The target is an anti-sigma factor antagonist from Ectothiorhodospiraceae.

Target sequence (residues cited without a prefix): MQVNEETIDGVLVVSPAGRLDSNTSPEFEAHLFQRMEEHPSLVIRFGDVDYISSAGLRVMLMTAKKVKQNGGRLVLCEIGDPIREVFEISGFLTILEVCDDPRGAVERVNA

Starting antibody Fv (heavy chain H: and light chain L:, each numbered sequentially): VH: QITLKESGPTLVKPTQTLTLTCTFSGFSLSELGIAVSWIRQPPGKALEWLASIHFSDKKRYNPSLKSRLTVTKDTSKNQVVLTMTNMDPVDTATYYCARIEFGVIDYWGQGTLVTVSS VL: DIQMTQSPSSLSTSVGDRVTITCRASQDISGILAWYQQKPGKAPKLLIYDADTLQSGVASRFSGSGSGTDFTFTISSLQPEDVATYFCQQSRKVPFTFGQGTKLEIK

The predicted pose of the binder on its target:
């Protein structure tokens, strides 16, 4: 799975591409947890993510938990309707913060 | 070891309200990603999902039955309660409670047969 | 509501044969599909989730594949203990819906 990164206004912005499934989720989780050692807050762009499985959902919840433990903020953005519906059905939108675009997400992290 | 068990009446008269309790062990409904769901199976027919209650207190209901269903939880007792109003003979089914983990129904109770007749 | 249609409705075959059951969704469900085994008088048992992922403790002769609307469940070599009814189930949209089941018997 390809993962791109950039820094916007001091905030780490992570952009995974493709599928978040049982094959790709372990590497993605390891990557995020390593980056959180230096970046207490994160923005994740879902614009290039076309599928999320139960394994991917687990990674998002574990990341949200770790970010909160670190005193930071996790904001997700660019979530297409299919992925958003998975989050809604699973009850995850009550604990996952979402924005439309990365600028808004960065502003929330820095607020 | 994860277990779930349904309890409640096995015979209900038409128009009465059914109350079923799911008592579970081996997990807590306060754990992230966990929900408990109610599913029924009329004799010889497909399974029908009724309702879910999530760790976050979010509740989901089958839209076709929403006006008749209420699901609640007592996390300290490891219990979830389903209430279904205005029972009818077509509601005769085996009622299951089941665990959802990260959107997947992974463990089921044994089920309880509820018969609705005069 | 998303309708789940299984084929065939019943199947009778021999020990050691390859078994294939299909499930079609009336709308795109991506890969958010599970397969269950149910024996008479028993609750369903999860075999496959996310279309292709084997549940822990489930024999490796069971497998699943597919995405979108068309899904396949396979038993690579039928065993006597596999006599059961098999169901697919989608959790992509509320209400969650199940296939009508496929009864599997041994000749």
């Amino acid at each position: 799975m390809q993962v791109n990164e950039e820094t916007i206004d001091g905030v780490l912005v992570v952009s995974p591409a493709g599928r978040l499934d049982s094959n790709t989720s372990p590497e993605f989780e390891a990557h995020l947890f390593q980056r959180m050692e230096e970046h207490p807050s994160l923005v994740i762009r879902f614009g290039d993510v076309d599928y999320i499985s139960s394994a991917g959902l687990r990674v998002m919840l574990m990341t949200a938990k770790k970010v909160k433990q670190n005193g930071g903020r996790l904001v997700l953005c660019e979530i297409g309707d299919p992925i958003r519906e998975v989050f809604e059905i699973s009850g995850f939108l009550t604990i996952l913060e979402v924005c439309d675009d990365p600028r808004g997400a960065v502003e929330r992290v820095n607020a | 070891q994860i277990t779930l068990k349904e309890s409640g009446p096995t015979l209900v008269k038409p128009t009465q309200t059914l109350t079923l309790t799911c008592t579970f062990s081996g997990f807590s409904l306060s754990e992230l990603g966990i929900a408990v769901s109610w599913i029924r199976q009329p004799p010889g027919k497909a399974l029908e999902w009724l309702a879910s209650i999530h760790f976050s207190d979010k509740k989901r209901y089958n839209p076709s039955l929403k006006s008749r269903l209420t699901v609640t939880k007592d996390t300290s007792k490891n219990q979830v309660v389903l209430t279904m109003t205005n029972m009818d003979p077509v509601d005769t089914a085996t009622y299951y409670c089941a665990r959802i983990e990260f959107g997947v129904i992974d463990y089921w109770g044994q089920g309880t047969l509820v018969t609705v007749s005069s | 509501d998303i309708q789940m249609t299984q084929s065939p409705s019943s199947l009778s075959t021999s020990v050691g044969d390859r078994v294939t059951i299909t499930c079609r969704a009336s709308q795109d469900i991506s890969g958010i599909l599970a397969w269950y085994q149910q024996k008479p008088g028993k609750a369903p048992k999860l075999l496959i989730y996310d279309a292709d992922t084997l549940q822990s403790g489930v024999a490796s002769r069971f497998s699943g594949s597919g995405s979108g609307t068309d899904f396949t469940f396979t038993i690579s070599s039928l065993q006597p203990e596999d006599v059961a009814t098999y169901f697919c189930q989608q959790s992509r949209k509320v209400p969650f819906t199940f296939g009508q089941g496929t009864k599997l018997e041994i000749k």

Every structure and outcome here comes from computation rather than measurement.

## Step 1: H:G33V, L:D50Q, L:R92Y

Problem: H:G33 in CDR-H1 grazes L61 and F92. L:D50 in CDR-L2 rests on S53 and hydrogen-bonds to S54, while L:R92 in CDR-L3 touches P82 and forms a salt bridge with E85. Do H:G33V, L:D50Q and L:R92Y together impair binding?

Solution: Yes, predicted binding is impaired. The variant cannot be placed reliably on the target, and no single mutation can be blamed.

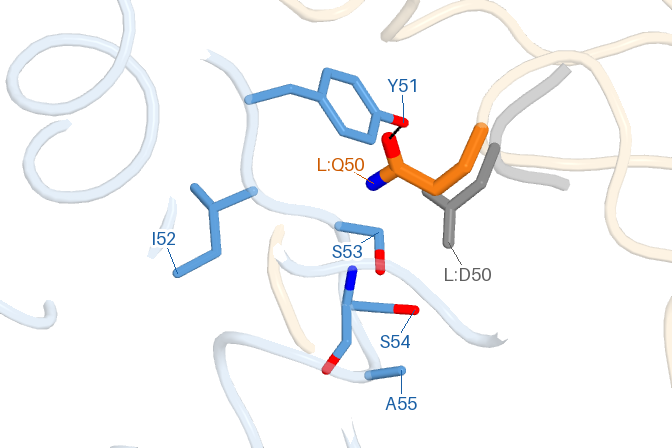
L:D50Q near Y51, S53 and S54, with the old side chain gray, the new one orange and target residues blue. Each close-up shows one of several predicted models, with close polar atoms joined by dashes; only those that persist from model to model count as bonds in the text.

## Step 2: L:R92Y

Problem: L:R92Y alone puts an aromatic ring in place of the arginine that meets P82 and E85. Does this variant hold the target more tightly?

Solution: Seemingly not; its predicted grip loosens, and its position is uncertain. Tyrosine is neutral, so losing the salt bridge is a likely cause.

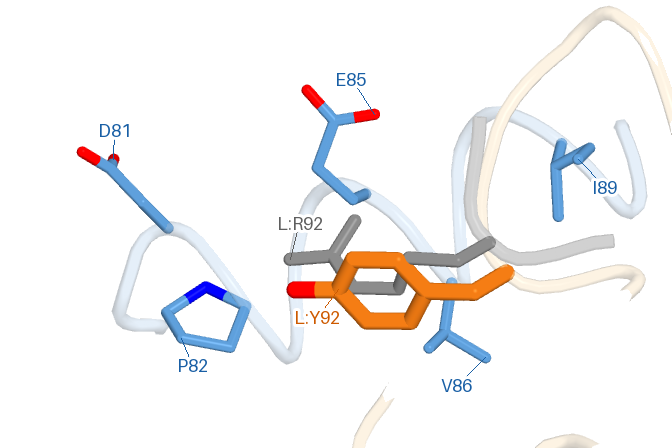
L:R92Y beside P82 and E85.

## Step 3: L:R92M

Problem: L:R92M trades the same arginine for a long, flexible, uncharged side chain. Keep or toss?

Solution: Toss; computed binding worsens, with no dependable model of the complex. Two differently shaped neutral residues fall short, suggesting that positive charge matters opposite E85.

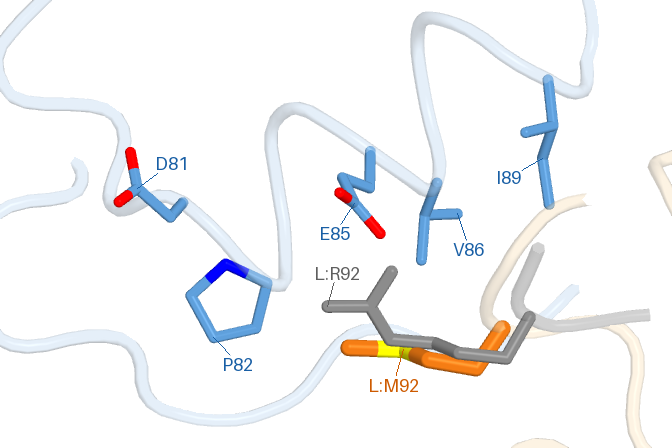
L:R92M with D81, P82 and E85.

## Step 4: H:F55I, H:S56I, L:F96Y

Problem: In CDR-H2, H:F55 lies against F92 and I95, and H:S56 brushes G91 and T94. L:F96 in CDR-L3 leans on I89. Is the variant with H:F55I, H:S56I and L:F96Y a stronger binder than the incumbent, the best design so far?

Solution: No, it is predicted to be weaker, and its contacts are unresolved. Removing one ring or adding a hydroxyl to the other may disturb nonpolar packing, but the three effects cannot be separated.

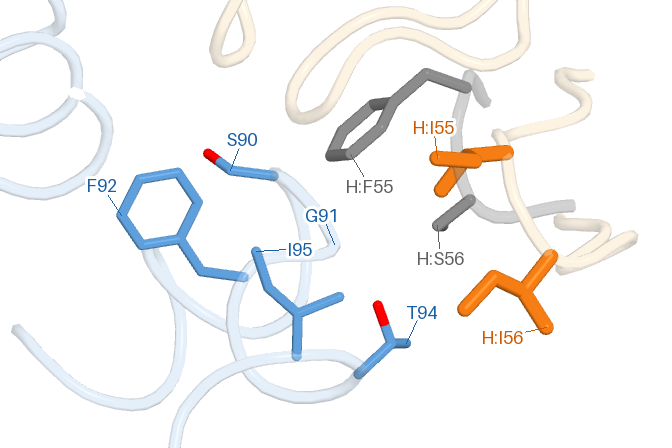
H:F55I and H:S56I near G91, F92, T94 and I95.

## Step 5: H:F102D

Problem: H:F102 in CDR-H3 nestles among S54, R58, L61 and F92. Does H:F102D impair binding?

Solution: Yes, modelled binding suffers, and no clear binding mode emerges. Aspartate could in principle pair with R58, but probably cannot replace the ring's hydrophobic contact.

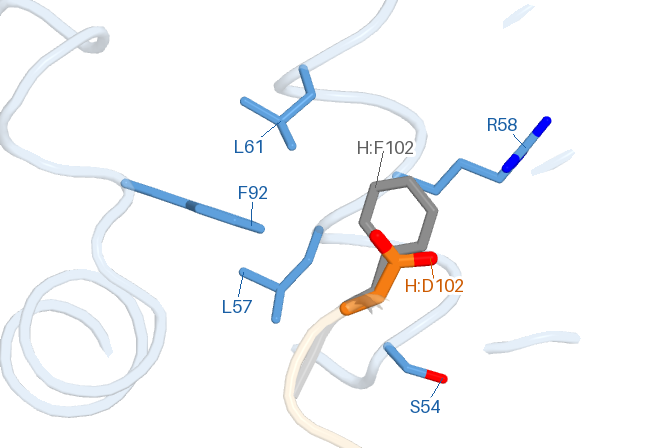
H:F102D laid onto the earlier design's pose, near R58, L61 and F92.

## Step 6: H:F102E

Problem: H:F102E replaces that ring beside R58 and L61 with a longer acid. Does this variant hold on more tightly?

Solution: Seemingly not; the computed grip is looser than the incumbent's, and the placement is unreliable. Extra reach apparently does not make a charge suit this largely nonpolar patch.

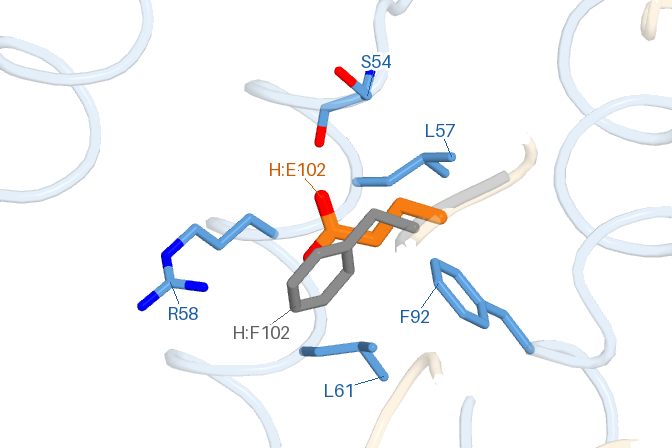
H:F102E superimposed on the earlier design's pose, beside L57, R58 and L61.

## Step 7: L:G31Y

Problem: L:G31 in CDR-L1 hydrogen-bonds to Y51 through its backbone. L:G31Y: keep or toss?

Solution: Toss; predicted binding worsens. No trustworthy structure shows why, but a bulky side chain may keep the backbone from approaching Y51 as glycine allows.

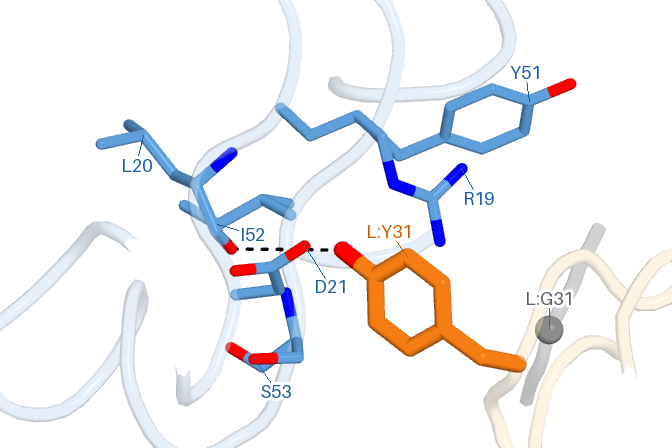
L:G31Y near D21, Y51 and I52.

## Step 8: H:F55L, H:F102W, L:G31V

Problem: H:F55L shrinks the side chain on F92 and I95, H:F102W enlarges the ring on R58 and L61, and L:G31V adds a branched side chain by Y51. Is this variant stronger than the incumbent?

Solution: No, it is computed to be weaker, without a settled position on the target. Any of these size changes could spoil the fit.

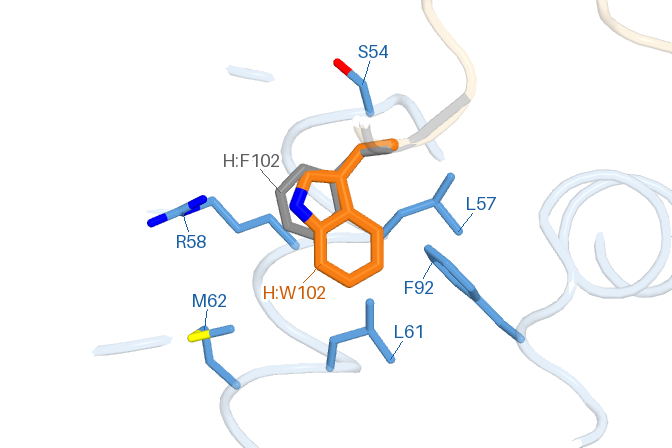
H:F102W laid onto the earlier design's pose, with R58, L61, M62 and F92.

## Step 9: H:F102W

Problem: Taken alone, H:F102W keeps an aromatic residue where phenylalanine meets S54, R58, L61 and F92. Does it impair binding?

Solution: Yes, binding is predicted to decline, and the new contacts are uncertain. Tryptophan may be too large, so the site seems to select for shape as well as hydrophobicity.

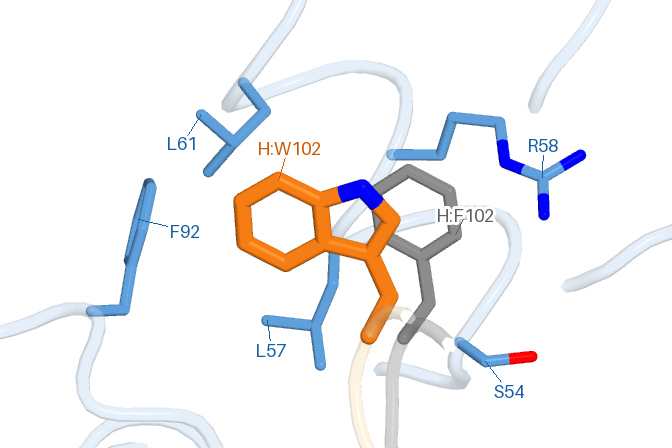
H:F102W among S54, R58, L61 and F92.

## Step 10: L:F96I

Problem: L:F96I swaps the ring resting on I89 for a smaller, branched side chain. Does the variant grip more tightly?

Solution: Seemingly not; its modelled hold loosens, leaving no reliable complex to inspect. Isoleucine is also hydrophobic but may not reach I89 as well.

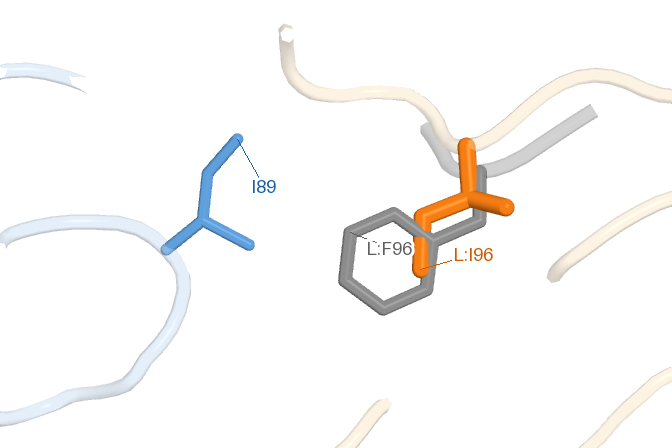
L:F96I next to I89.

## Step 11: L:D50Q

Problem: L:D50 touches S53 and hydrogen-bonds to both the backbone and side chain of S54. L:D50Q by itself: keep or toss?

Solution: Toss; expected binding worsens, and the docking is doubtful. Longer, neutral glutamine probably cannot reproduce the compact carboxylate's pair of bonds.

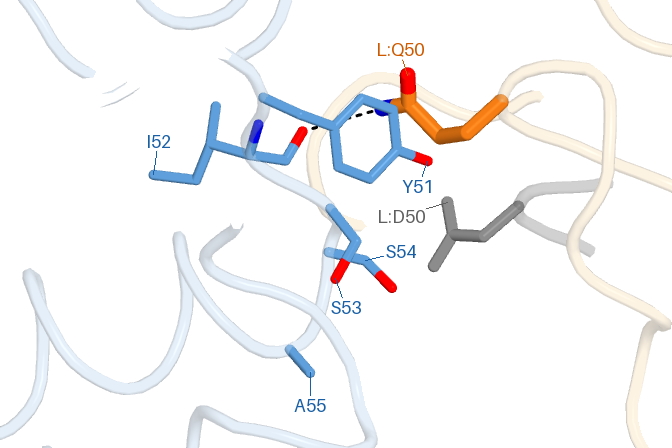
L:D50Q beside S53, S54 and A55.

## Step 12: L:I32Y

Problem: L:I32 in CDR-L1 only skims Y51 and V86. Is the L:I32Y variant stronger than the incumbent, still the starting design?

Solution: Yes, it is predicted to be far stronger, and it becomes the incumbent. L:Y32 presses against Y51 and V86 and hydrogen-bonds to the backbone of I52. The ring likely fills spare room while the hydroxyl anchors it.

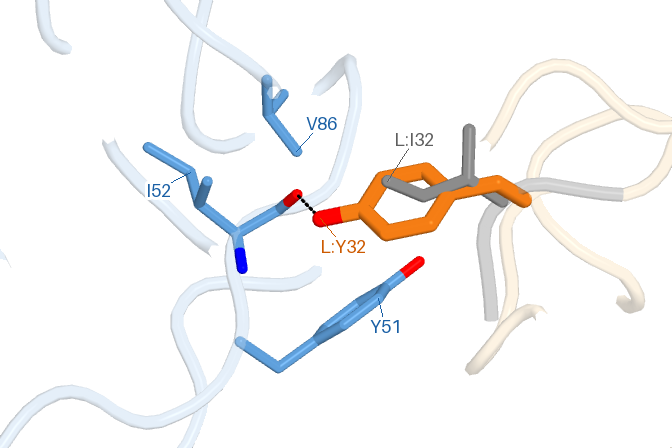
L:I32Y with Y51, I52 and V86.

## Step 13: L:Y49D

Problem: Framework residue L:Y49 makes marginal contact with S54. Does L:Y49D impair binding?

Solution: No; predicted binding stays about the same, and the mutation is not carried forward. L:D49 hydrogen-bonds to S54, and L:D50 gains a hydrogen bond to Y51. These may merely offset the cost of stripping water from another acid.

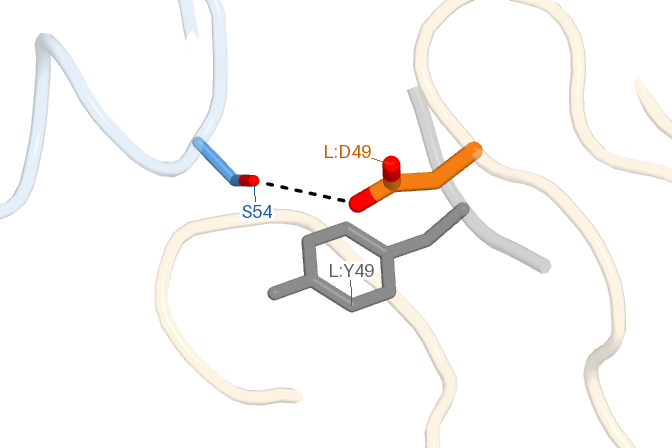
L:Y49D next to S54.

## Step 14: H:G103L

Problem: H:G103 in CDR-H3 hardly reaches S90. Does the H:G103L variant hold the target more tightly?

Solution: Seemingly yes; its predicted grip is much tighter, and the mutation joins L:I32Y in the incumbent. H:L103 sits against I89 and S90, probably filling a gap left by glycine. The surroundings also adjust: H:E101 gains a salt bridge with R58, while H:H54 loses its packing against S90 and H:F55 against F92.

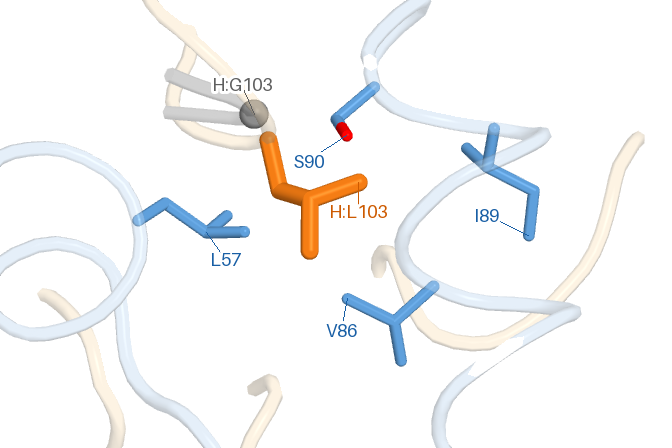
H:G103L among L57, V86, I89 and S90.

## Step 15: H:L32N, H:S56N, L:D50Y

Problem: In the incumbent, H:L32 of CDR-H1 contacts L61 and I95, H:S56 rests on T94, and L:D50 lies against S53 and S54, bonding twice to the latter. H:L32N, H:S56N and L:D50Y: keep or toss?

Solution: Toss; computed binding is far worse, and the antibody sits differently. H:N32 touches E97 and bonds to K68 through its own backbone, H:N56 hydrogen-bonds to the T94 backbone, and L:Y50 lands on L61 and M62. Losing the S54 bonds or the leucine's packing could explain the drop, though neither is isolated here.

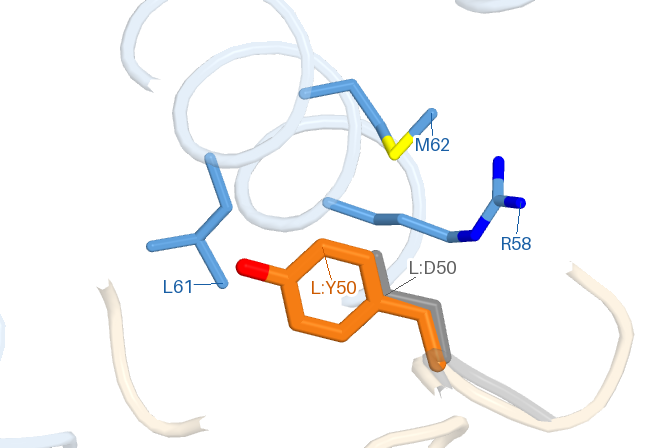
L:D50Y near R58, L61 and M62, with the old binder laid onto the new pose.

## Step 16: H:H54D, L:T53N, L:V94L

Problem: H:H54 in CDR-H2 grazes I89 and S90, L:T53 in CDR-L2 brushes S22, and L:V94 in CDR-L3 just reaches I89. Do H:H54D, L:T53N and L:V94L give a stronger binder than the incumbent?

Solution: Yes, it is predicted to be stronger, and all three are kept. L:N53 hydrogen-bonds to S22 and L:L94 settles against I89, while H:D54 only skims G91 and L:Y49 loses packing against S54. The longer amide and leucine plausibly close small gaps, but the credit belongs to the set.

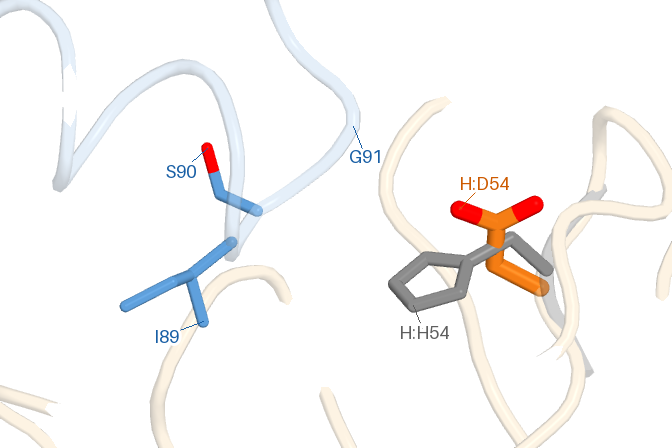
H:H54D near I89, S90 and G91.

## What does this target want from a binder?

The best design overall carries L:I32Y, H:G103L, H:H54D, L:T53N and L:V94L. Its interface is modelled with confidence, and it is predicted to bind far better than the start.

Its sequence is: VH: QITLKESGPTLVKPTQTLTLTCTFSGFSLSELGIAVSWIRQPPGKALEWLASIDFSDKKRYNPSLKSRLTVTKDTSKNQVVLTMTNMDPVDTATYYCARIEFLVIDYWGQGTLVTVSS VL: DIQMTQSPSSLSTSVGDRVTITCRASQDISGYLAWYQQKPGKAPKLLIYDADNLQSGVASRFSGSGSGTDFTFTISSLQPEDVATYFCQQSRKLPFTFGQGTKLEIK

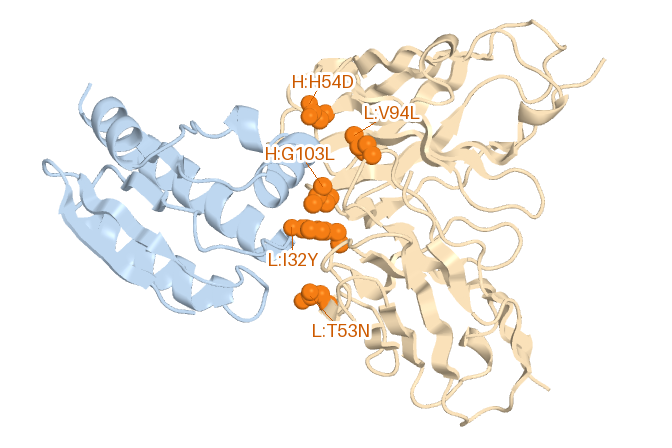
The whole final complex, with the target pale blue, the binder pale orange and side chains that differ from the start as orange spheres.

The predictions favor well-fitted hydrophobic side chains against the target's helices: H:F102 on L57, R58 and L61, H:L32 and H:F55 by I95, and H:L103, L:L94 and L:F96 around I89. Both large gains come from enlarging a residue that scarcely touches the target, giving H:L103 and L:Y32, which combines ring packing with a hydrogen bond to the I52 backbone.

They also favor matched polar partners, notably a short acid at L:50 for S54 and a positive charge at L:92 for E85. H:E101 pairs with R58, L:N53 bonds to S22, and H:R60 bonds to the E88 and I89 backbones, although none of these three is tested alone.

The predictions argue against acids or tryptophan at H:102, bulk in place of L:G31, isoleucine at L:96, and neutral replacements for L:D50 or L:R92.